Biochemist: Which surface of the target, a SpoVG family protein from Agathobacter rectalis, does this antibody Fv cover?

Target: MDISVKLGLTKGDSNVKALATVTIDNQFAIHGLKVVEGKKGDFIAYPSQKKADGSYADVAHPVTAEARQAINDAVIAAYDKAREKAAEVAKEDVEPER

Starting Fv: VH: QVQLVQSGAEVKKPGSSVKVSCKASGGSISSGELSWVRQAPGQGLEWMGWIISKDDIYNYAQKFQGRVIITADESSNTAYMELNSLKSEDTAVYYCAKNVKVYKKVGGKLKLVRKNIWGQGTMVTVSS VL: DIVLTQTPLSLPVSLGDQASISCRSSQSVVDSDGYGLLHWYLQKPGQSPKLLIYKVSFRESGVPDRFSGSGSGTDFTLKISRVEAEDLGVYFCSQLTLILILTFGAGTKLELK

The predicted pose of the binder on its target:
Amino acid sequence: MDISVKLGLTKGDSNVKALATVTIDNQFAIHGLKVVEGKKGDFIAYPSQKKADGSYADVAHPVTAEARQAINDAVIAAYDKAREKAAEVAKEDVEPER
Amino acid sequence: QVQLVQSGAEVKKPGSSVKVSCKASGGSISSGELSWVRQAPGQGLEWMGWIISKDDIYNYAQKFQGRVIITADESSNTAYMELNSLKSEDTAVYYCAKNVKVYKKVGGKLKLVRKNIWGQGTMVTVSS
Amino acid sequence: DIVLTQTPLSLPVSLGDQASISCRSSQSVVDSDGYGLLHWYLQKPGQSPKLLIYKVSFRESGVPDRFSGSGSGTDFTLKISRVEAEDLGVYFCSQLTLILILTFGAGTKLELK
């Protein structure tokens, strides 16, 4: 299963740190994944919608542990890379020493 | 020299969308980040967001989240900013800006230095 | 969010005067490496903004040495030792976070008396 990630860093009033779109096997895209800051570290929230009774139901989610781990790992890796790249760009100097 | 050349002025109705282009010459649009900044008449500068297209990452200012889409097309060396659901308050000059890396000869050696460049601006007028 | 407060909002001068423009941030802008990610731009009438000073005190290539930046923590100053006609316009301070969120001050208009 080939997974590509397009990632938007975000700053909002919530613990949501990024928005992600994953494309599976270059054939199927899932929008609205979120990187969420939790007490035990960052985790992935899958797209969901609020039901009439106030509870939430997932719109799209992995149905196997292997698929869930693969998608979670790809999104977290993309998030870490995006943070590192953004920080690198923010700190760029006029005359780099190397 | 690296330059950013933007598309021409536009007049739009409320509720419509606008897509402004920013073409790079003398350098790659995908090298480093490209930002969009707007300025309402007589007002200050307001950051809208950026893209690092080579890495498929972006960041939108919270005010524009859900209304702005920033993209780049490497084959045409052009970035785009699309703003949806336009209001009269969106009347502004829209700028693209980026930092580029250029070599400068210092003391007989080439050093890589940063240079900040801005497009000429694109006036977008939203009126009924 | 970081708020940048510039003073004064208008600064009338005569050519040859020294000018001083203040920018105060609501939070520290110093990164973990000790660098302030605070920058100064000039926008001349009818033109795009132009970067003058980056990281508090470093001049962008081509900027005359009559421009200097200083400050630390939350208080920053741009000085012009001898104002020339080409220096007239609006000066903006800006701040950049490590996730590239950019904030601008409201601007200071440098204009002739």
């Amino acid at each position: 299963m080939d997974i590509s990630v397009k990632l938007g860093l975000t700053k909002g009033d919530s613990n949501v740190k990024a928005l992600a779109t994953v494309t599976i096997d270059n054939q199927f895209a899932i929008h609205g994944l979120k990187v969420v800051e939790g007490k035990k570290g960052d985790f992935i929230a899958y797209p969901s919608q609020k039901k009439a009774d106030g509870s939430y139901a997932d719109v799209a989610h992995p149905v196997t542990a292997e698929a869930r781990q693969a998608i979670n790992d790809a999104v977290i890796a993309a998030y870490d890379k995006a943070r590192e790249k953004a920080a690198e760009v923010a700190k760029e100097d006029v005359e780099p020493e190397r | 020299q690296v330059q950013l050349v933007q598309s021409g002025a536009e007049v739009k109705k409320p509720g419509s969308s606008v897509k402004v282009s920013c073409k790079a010459s003398g350098g790659s649009i995908s090298s480093g980040e490209l930002s969009w900044v707007r300025q309402a008449p007589g007002q200050g500068l307001e950051w809208m967001g950026w893209i690092i297209s080579k890495d498929d990452i972006y960041n939108y200012a919270q005010k524009f989240q859900g209304r702005v889409i920033i993209t780049a097309d490497e084959s045409s060396n052009t970035a785009y900013m699309e703003l949806n659901s336009l209001k009269s308050e969106d009347t502004a000059v829209y700028y693209c800006a980026k930092n580029v890396k250029v070599y400068k000869k210092v003391g007989g050696k080439l050093k890589l230095v940063r240079k900040n460049i801005w497009g000429q601006g694109t006036m977008v007028t939203v009126s009924s | 969010d970081i708020v940048l407060t510039q003073t004064p909002l208008s600064l009338p001068v005569s050519l040859g005067d020294q000018a001083s423009i203040s920018c105060r941030s609501s939070q520290s802008v110093v990164d973990s490496d000790g660098y302030g990610l605070l920058h100064w731009y000039l926008q001349k009438p009818g033109q795009s903004p132009k970067l003058l000073i980056y990281k508090v005190s470093f001049r962008e290539s081509g900027v005359p040495d009559r421009f200097s930046g200083s400050g630390s923590g939350t208080d920053f100053t741009l000085k012009i030792s001898r104002v020339e006609a080409e220096d007239l316009g609006v000066y903006f301070c800006s701040q950049l976070t490590l996730i590239l969120i950019l904030t601008f001050g409201a601007g200071t208009k440098l204009e002739l008396k």

Structural biologist: Heavy-chain CDR-H2 pairs with the target strand at K6 to L9, while loops from both chains cover the helix from A82 to K91 and the tail beyond. Numbering is sequential along each chain, and residues without a chain label are the target's. All structures and outcomes here are computed predictions, not measurements.

Biochemist: What about heavy-chain E33K with light-chain Y35D? The glutamate rests against V89; the tyrosine has no stable contact.

Structural biologist: This mutant is predicted to impair binding. The lysine keeps V89 and forms a salt bridge with D93, but light-chain hydrogen bonds to the backbone of A87 and K91 disappear, perhaps outweighing it.

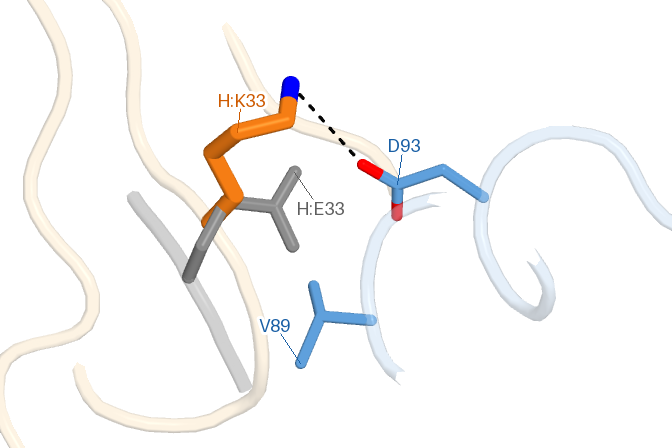
Heavy-chain E33K near V89 and D93, with the old side chain gray, the new orange and target residues blue. The close-ups each come from a single predicted structure, whose polar contacts are dashed; the description keeps to bonds found in a majority of the models.

Biochemist: And heavy-chain V113I with R114L? The valine has no lasting contact; the arginine grazes E92 and V94.

Structural biologist: A large predicted loss, with no reliable placement on the target. Removing a positive charge beside the acidic tail may hurt, though neither replacement is isolated.

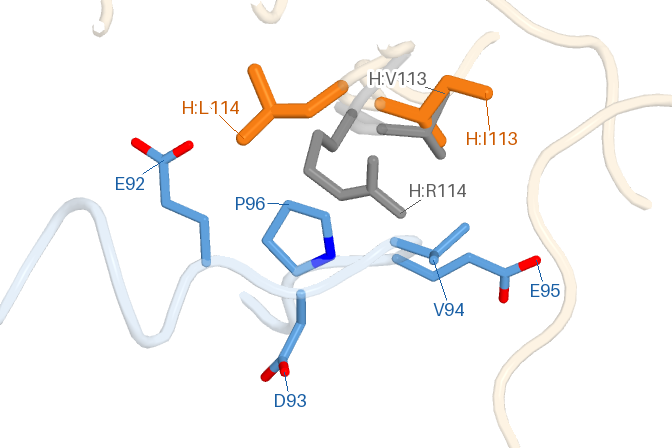
Heavy-chain V113I and R114L, overlaid on the earlier pose near E92 to P96.

Biochemist: Light-chain Y35D alone, at that tyrosine without a stable contact?

Structural biologist: It comes out far behind in the prediction, and its pose is uncertain. The starting contacts don't explain this; the ring may support CDR-L1.

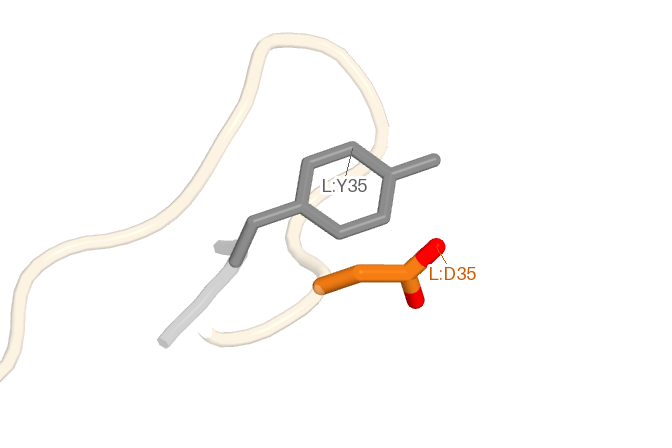
Light-chain Y35D overlaid on the earlier pose, with no target residue close enough to draw.

Biochemist: Light-chain L96E, I99M and L100T? In that order, the originals touch A90; L9 and R83; and A86, V89 and A90.

Structural biologist: Together they are predicted to impair binding severely, leaving no dependable pose. Putting polar groups against a nonpolar helix face is a plausible cause.

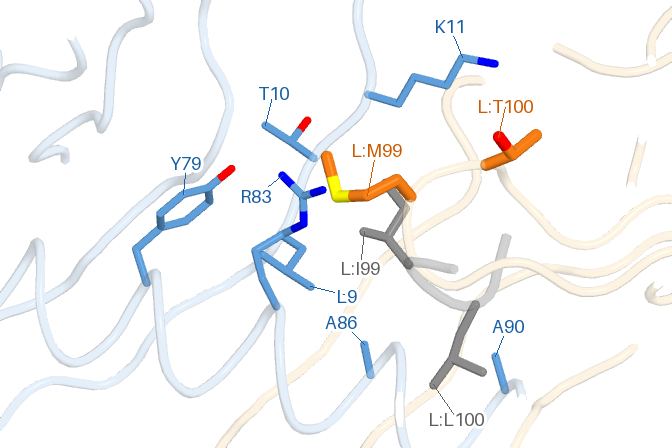
Light-chain I99M and L100T, overlaid on the earlier pose near L9, R83, A86 and A90.

Biochemist: What if light-chain L96, lying against A90, takes the replacement L96W?

Structural biologist: The predicted loss is large, and the Fv has no convincing position. Tryptophan is hydrophobic too, but probably too bulky here.

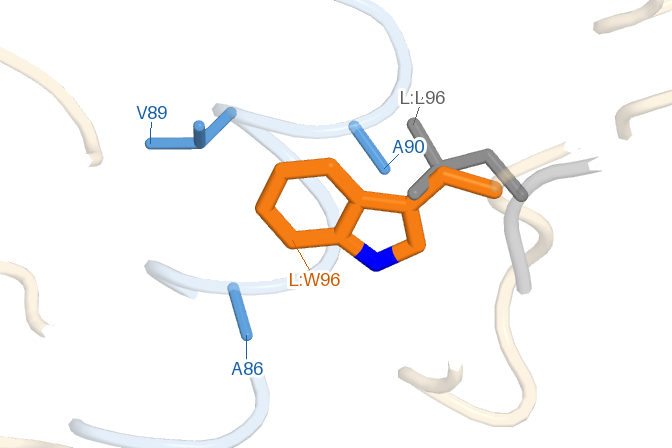
Light-chain L96W near A86, V89 and A90.

Biochemist: Light-chain D33H with I99Y? The aspartate brushes K91; the isoleucine meets L9 and R83.

Structural biologist: That pair falls far behind the baseline in the prediction, without a trustworthy pose. Losing an acid near K91 or crowding L9 could each be responsible.

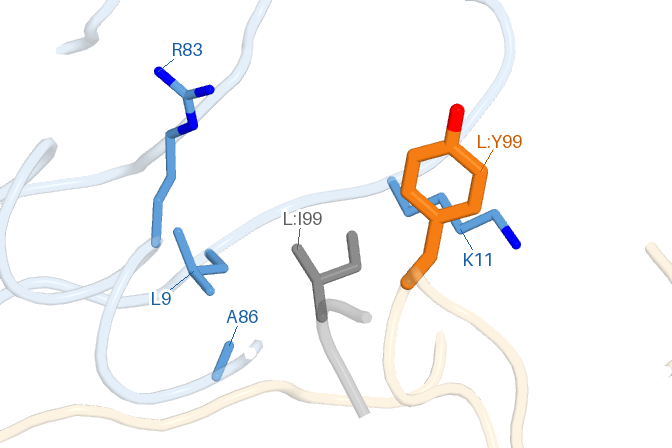
Light-chain I99Y near L9, K11, R83 and A86.

Biochemist: Heavy-chain I52M and K105I with light-chain D31L? The isoleucine touches K85, the lysine nothing consistently, and the aspartate skims K91.

Structural biologist: A predicted gain, so all three enter the baseline. The methionine reaches V89 as well as K85, the leucine settles against A90 and K91, and the new isoleucine stays clear. Broader nonpolar coverage of the helix may help, although heavy-chain E33 loosens from V89 and heavy-chain W50 from A86.

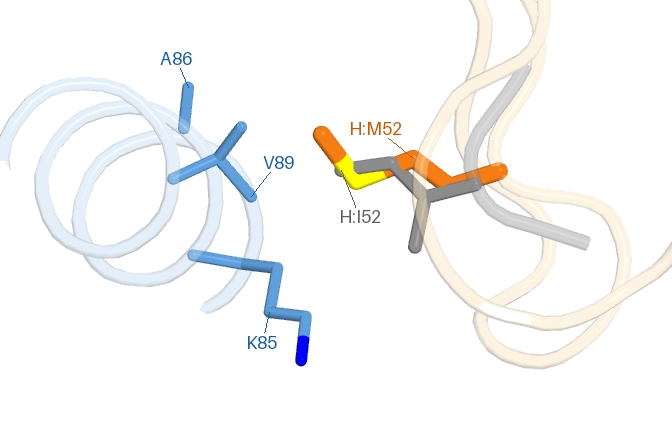
Heavy-chain I52M near K85, A86 and V89.

Biochemist: Heavy-chain D55Y with R114Y? The aspartate lies against K85, and the arginine just reaches E92.

Structural biologist: This is predicted to impair binding sharply, and no pose is credible. Each replacement removes a charge complementary to its target neighbor, which may be the reason.

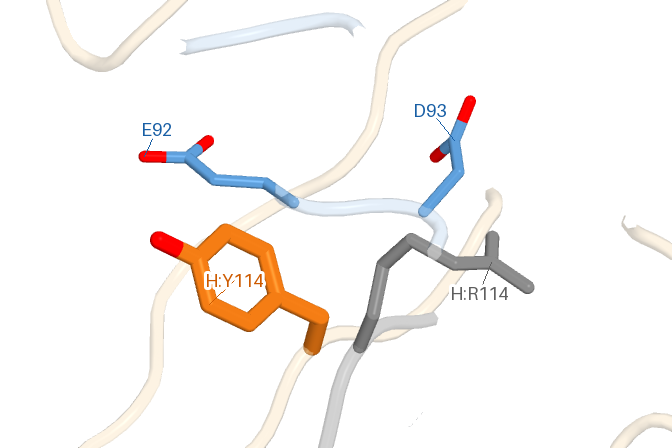
Heavy-chain R114Y, overlaid on the earlier pose near E92 and D93.

Biochemist: Heavy-chain Y58M? The tyrosine covers K6, L7 and G8, and its backbone hydrogen-bonds with those of L7 and L9.

Structural biologist: A large predicted loss, with the placement unresolved. Methionine has the same backbone groups, so the flat ring lying over G8 probably steadies the strand pairing.

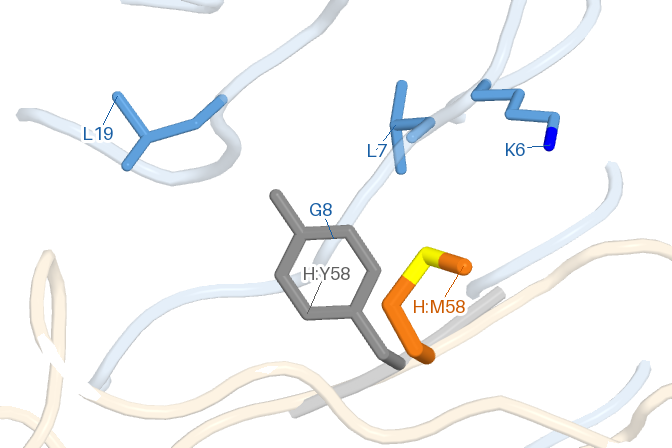
Heavy-chain Y58M near K6, L7, G8 and L19.

Biochemist: And heavy-chain E33K by itself, now that the glutamate only grazes V89?

Structural biologist: It comes out ahead in the prediction and is kept. The lysine also only grazes V89, and heavy-chain K101 loses its salt bridge with E92, so contacts don't explain the result. Positive charge may suit the acidic tail. The earlier paired loss could reflect light-chain Y35D, though the baseline differed.

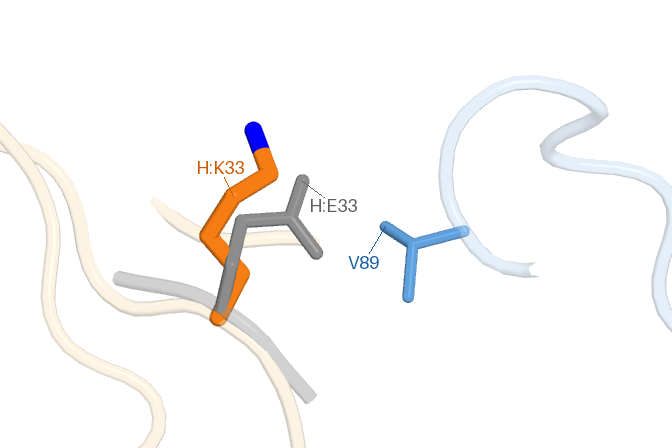
Heavy-chain E33K beside V89.

Biochemist: Light-chain G36M with L100G? The glycine has no regular contact; the leucine touches A86, V89 and A90.

Structural biologist: The pair is predicted to improve binding and joins the baseline. Neither new residue holds a target contact, but heavy-chain K33 now meets V89 and heavy-chain W50 regains A86. Meanwhile, heavy-chain M52 leaves K85 and light-chain I99 leaves R83. Removing the leucine may let the helix resettle, though the methionine could contribute.

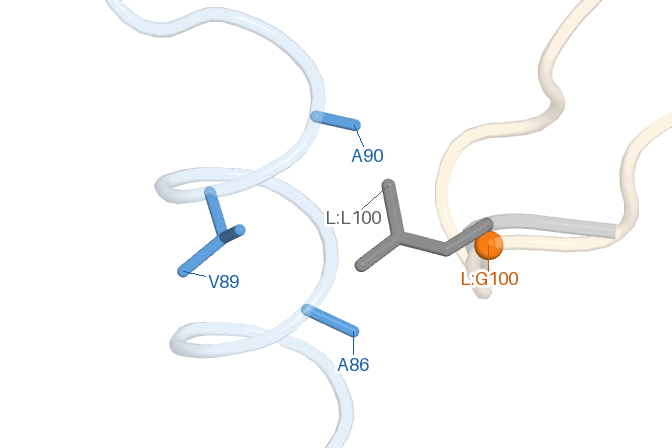
Light-chain L100G near A86, V89 and A90.

Biochemist: Light-chain D33H with I99G? The aspartate now forms a salt bridge with K91, and the isoleucine touches L9.

Structural biologist: Far behind in the prediction, with no secure pose. The mutant gives up both a negative charge and a hydrophobic side chain, and either could matter.

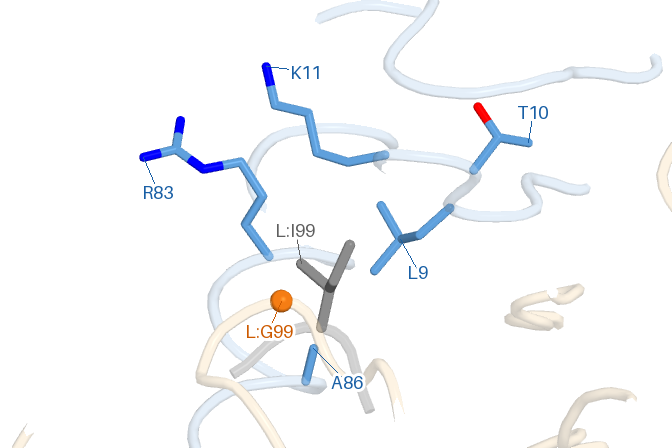
Light-chain I99G near L9, T10, K11, R83 and A86.

Biochemist: Heavy-chain W50L and Y103E with light-chain D33Y? The tryptophan contacts A86, the tyrosine nothing steadily, and the aspartate pairs with K91.

Structural biologist: The predicted loss is large, and the pose shifts. The leucine meets V89 and the glutamate stays clear. The new tyrosine hydrogen-bonds to the A87 backbone and touches A90, K91 and V94. However, heavy-chain D55 and D56 lose K85 and K6, suggesting that the new contacts come at the expense of the CDR-H2 grip.

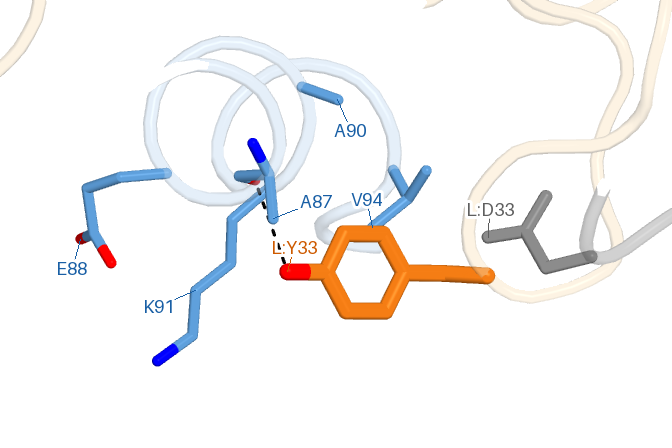
Light-chain D33Y near A87, A90, K91 and V94, with the old binder overlaid on the new pose.

Biochemist: Heavy-chain L112E, where the leucine brushes V94 and E95?

Structural biologist: Predicted binding is essentially unchanged, so the baseline stays. The glutamate only skims R98, probably too peripheral a contact to matter.

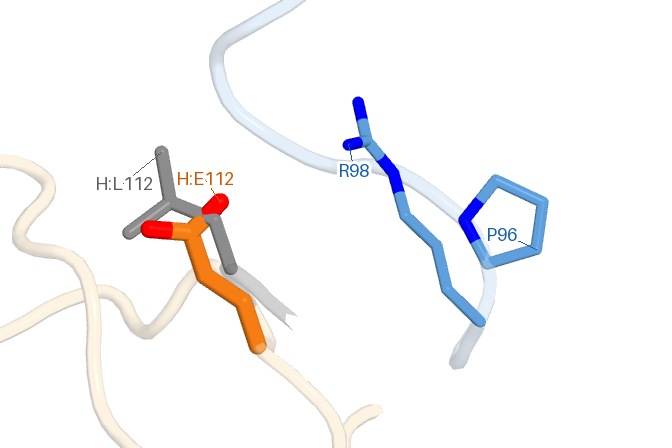
Heavy-chain L112E near P96 and R98.

Biochemist: Light-chain D33E, at the salt bridge with K91?

Structural biologist: It comes out about level in the prediction and is not kept. The bridge persists, and light-chain K55 gains a hydrogen bond to the K91 backbone. Either acid appears to fit.

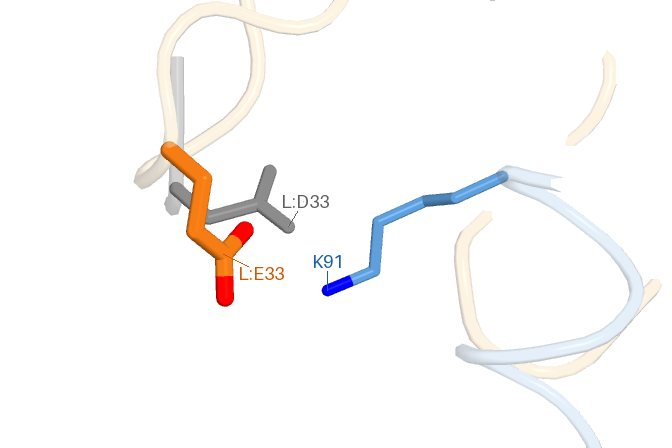
Light-chain D33E beside K91.

Biochemist: Which design is best overall?

Structural biologist: The one with heavy-chain E33K, I52M and K105I and light-chain D31L, G36M and L100G. It comes out far ahead of the start in the prediction, with a confidently modelled interface.

Final Fv: VH: QVQLVQSGAEVKKPGSSVKVSCKASGGSISSGKLSWVRQAPGQGLEWMGWIMSKDDIYNYAQKFQGRVIITADESSNTAYMELNSLKSEDTAVYYCAKNVKVYKIVGGKLKLVRKNIWGQGTMVTVSS VL: DIVLTQTPLSLPVSLGDQASISCRSSQSVVLSDGYMLLHWYLQKPGQSPKLLIYKVSFRESGVPDRFSGSGSGTDFTLKISRVEAEDLGVYFCSQLTLIGILTFGAGTKLELK

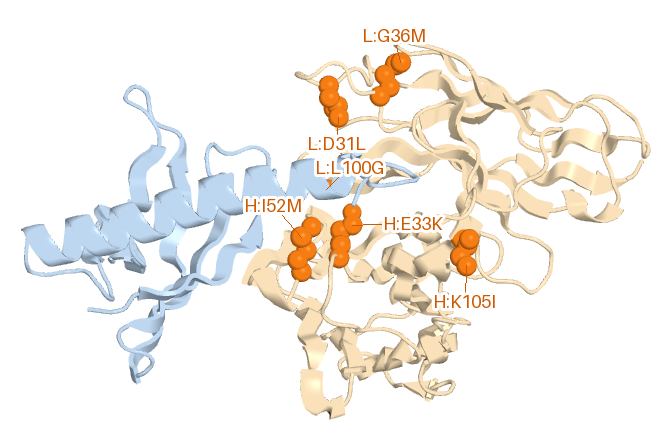
The final complex, with the target pale blue, the binder pale orange and changed side chains as orange spheres.

Biochemist: So what does this target want from a binder?

Structural biologist: The predictions favor backbone pairing with L7 and L9 through heavy-chain D56 and Y58, with the latter's ring retained. The helix suits fitted nonpolar side chains: heavy-chain W50 at A86, heavy-chain M52 at V89, and light-chain L96 and L98 around A87 to K91. Light-chain I99 covers L9, and light-chain Y35 meets K91 in the final model.

They also favor complementary charge: an acid at light-chain 33 for K91, and basic residues toward the acidic tail, such as heavy-chain K33 and R114 and light-chain K55. The cases for heavy-chain W50, M52 and R114 and light-chain I99 rest on contacts and combined replacements, so they are less certain. The clearest things to avoid are tryptophan at light-chain 96, aspartate at light-chain 35 and methionine at heavy-chain 58.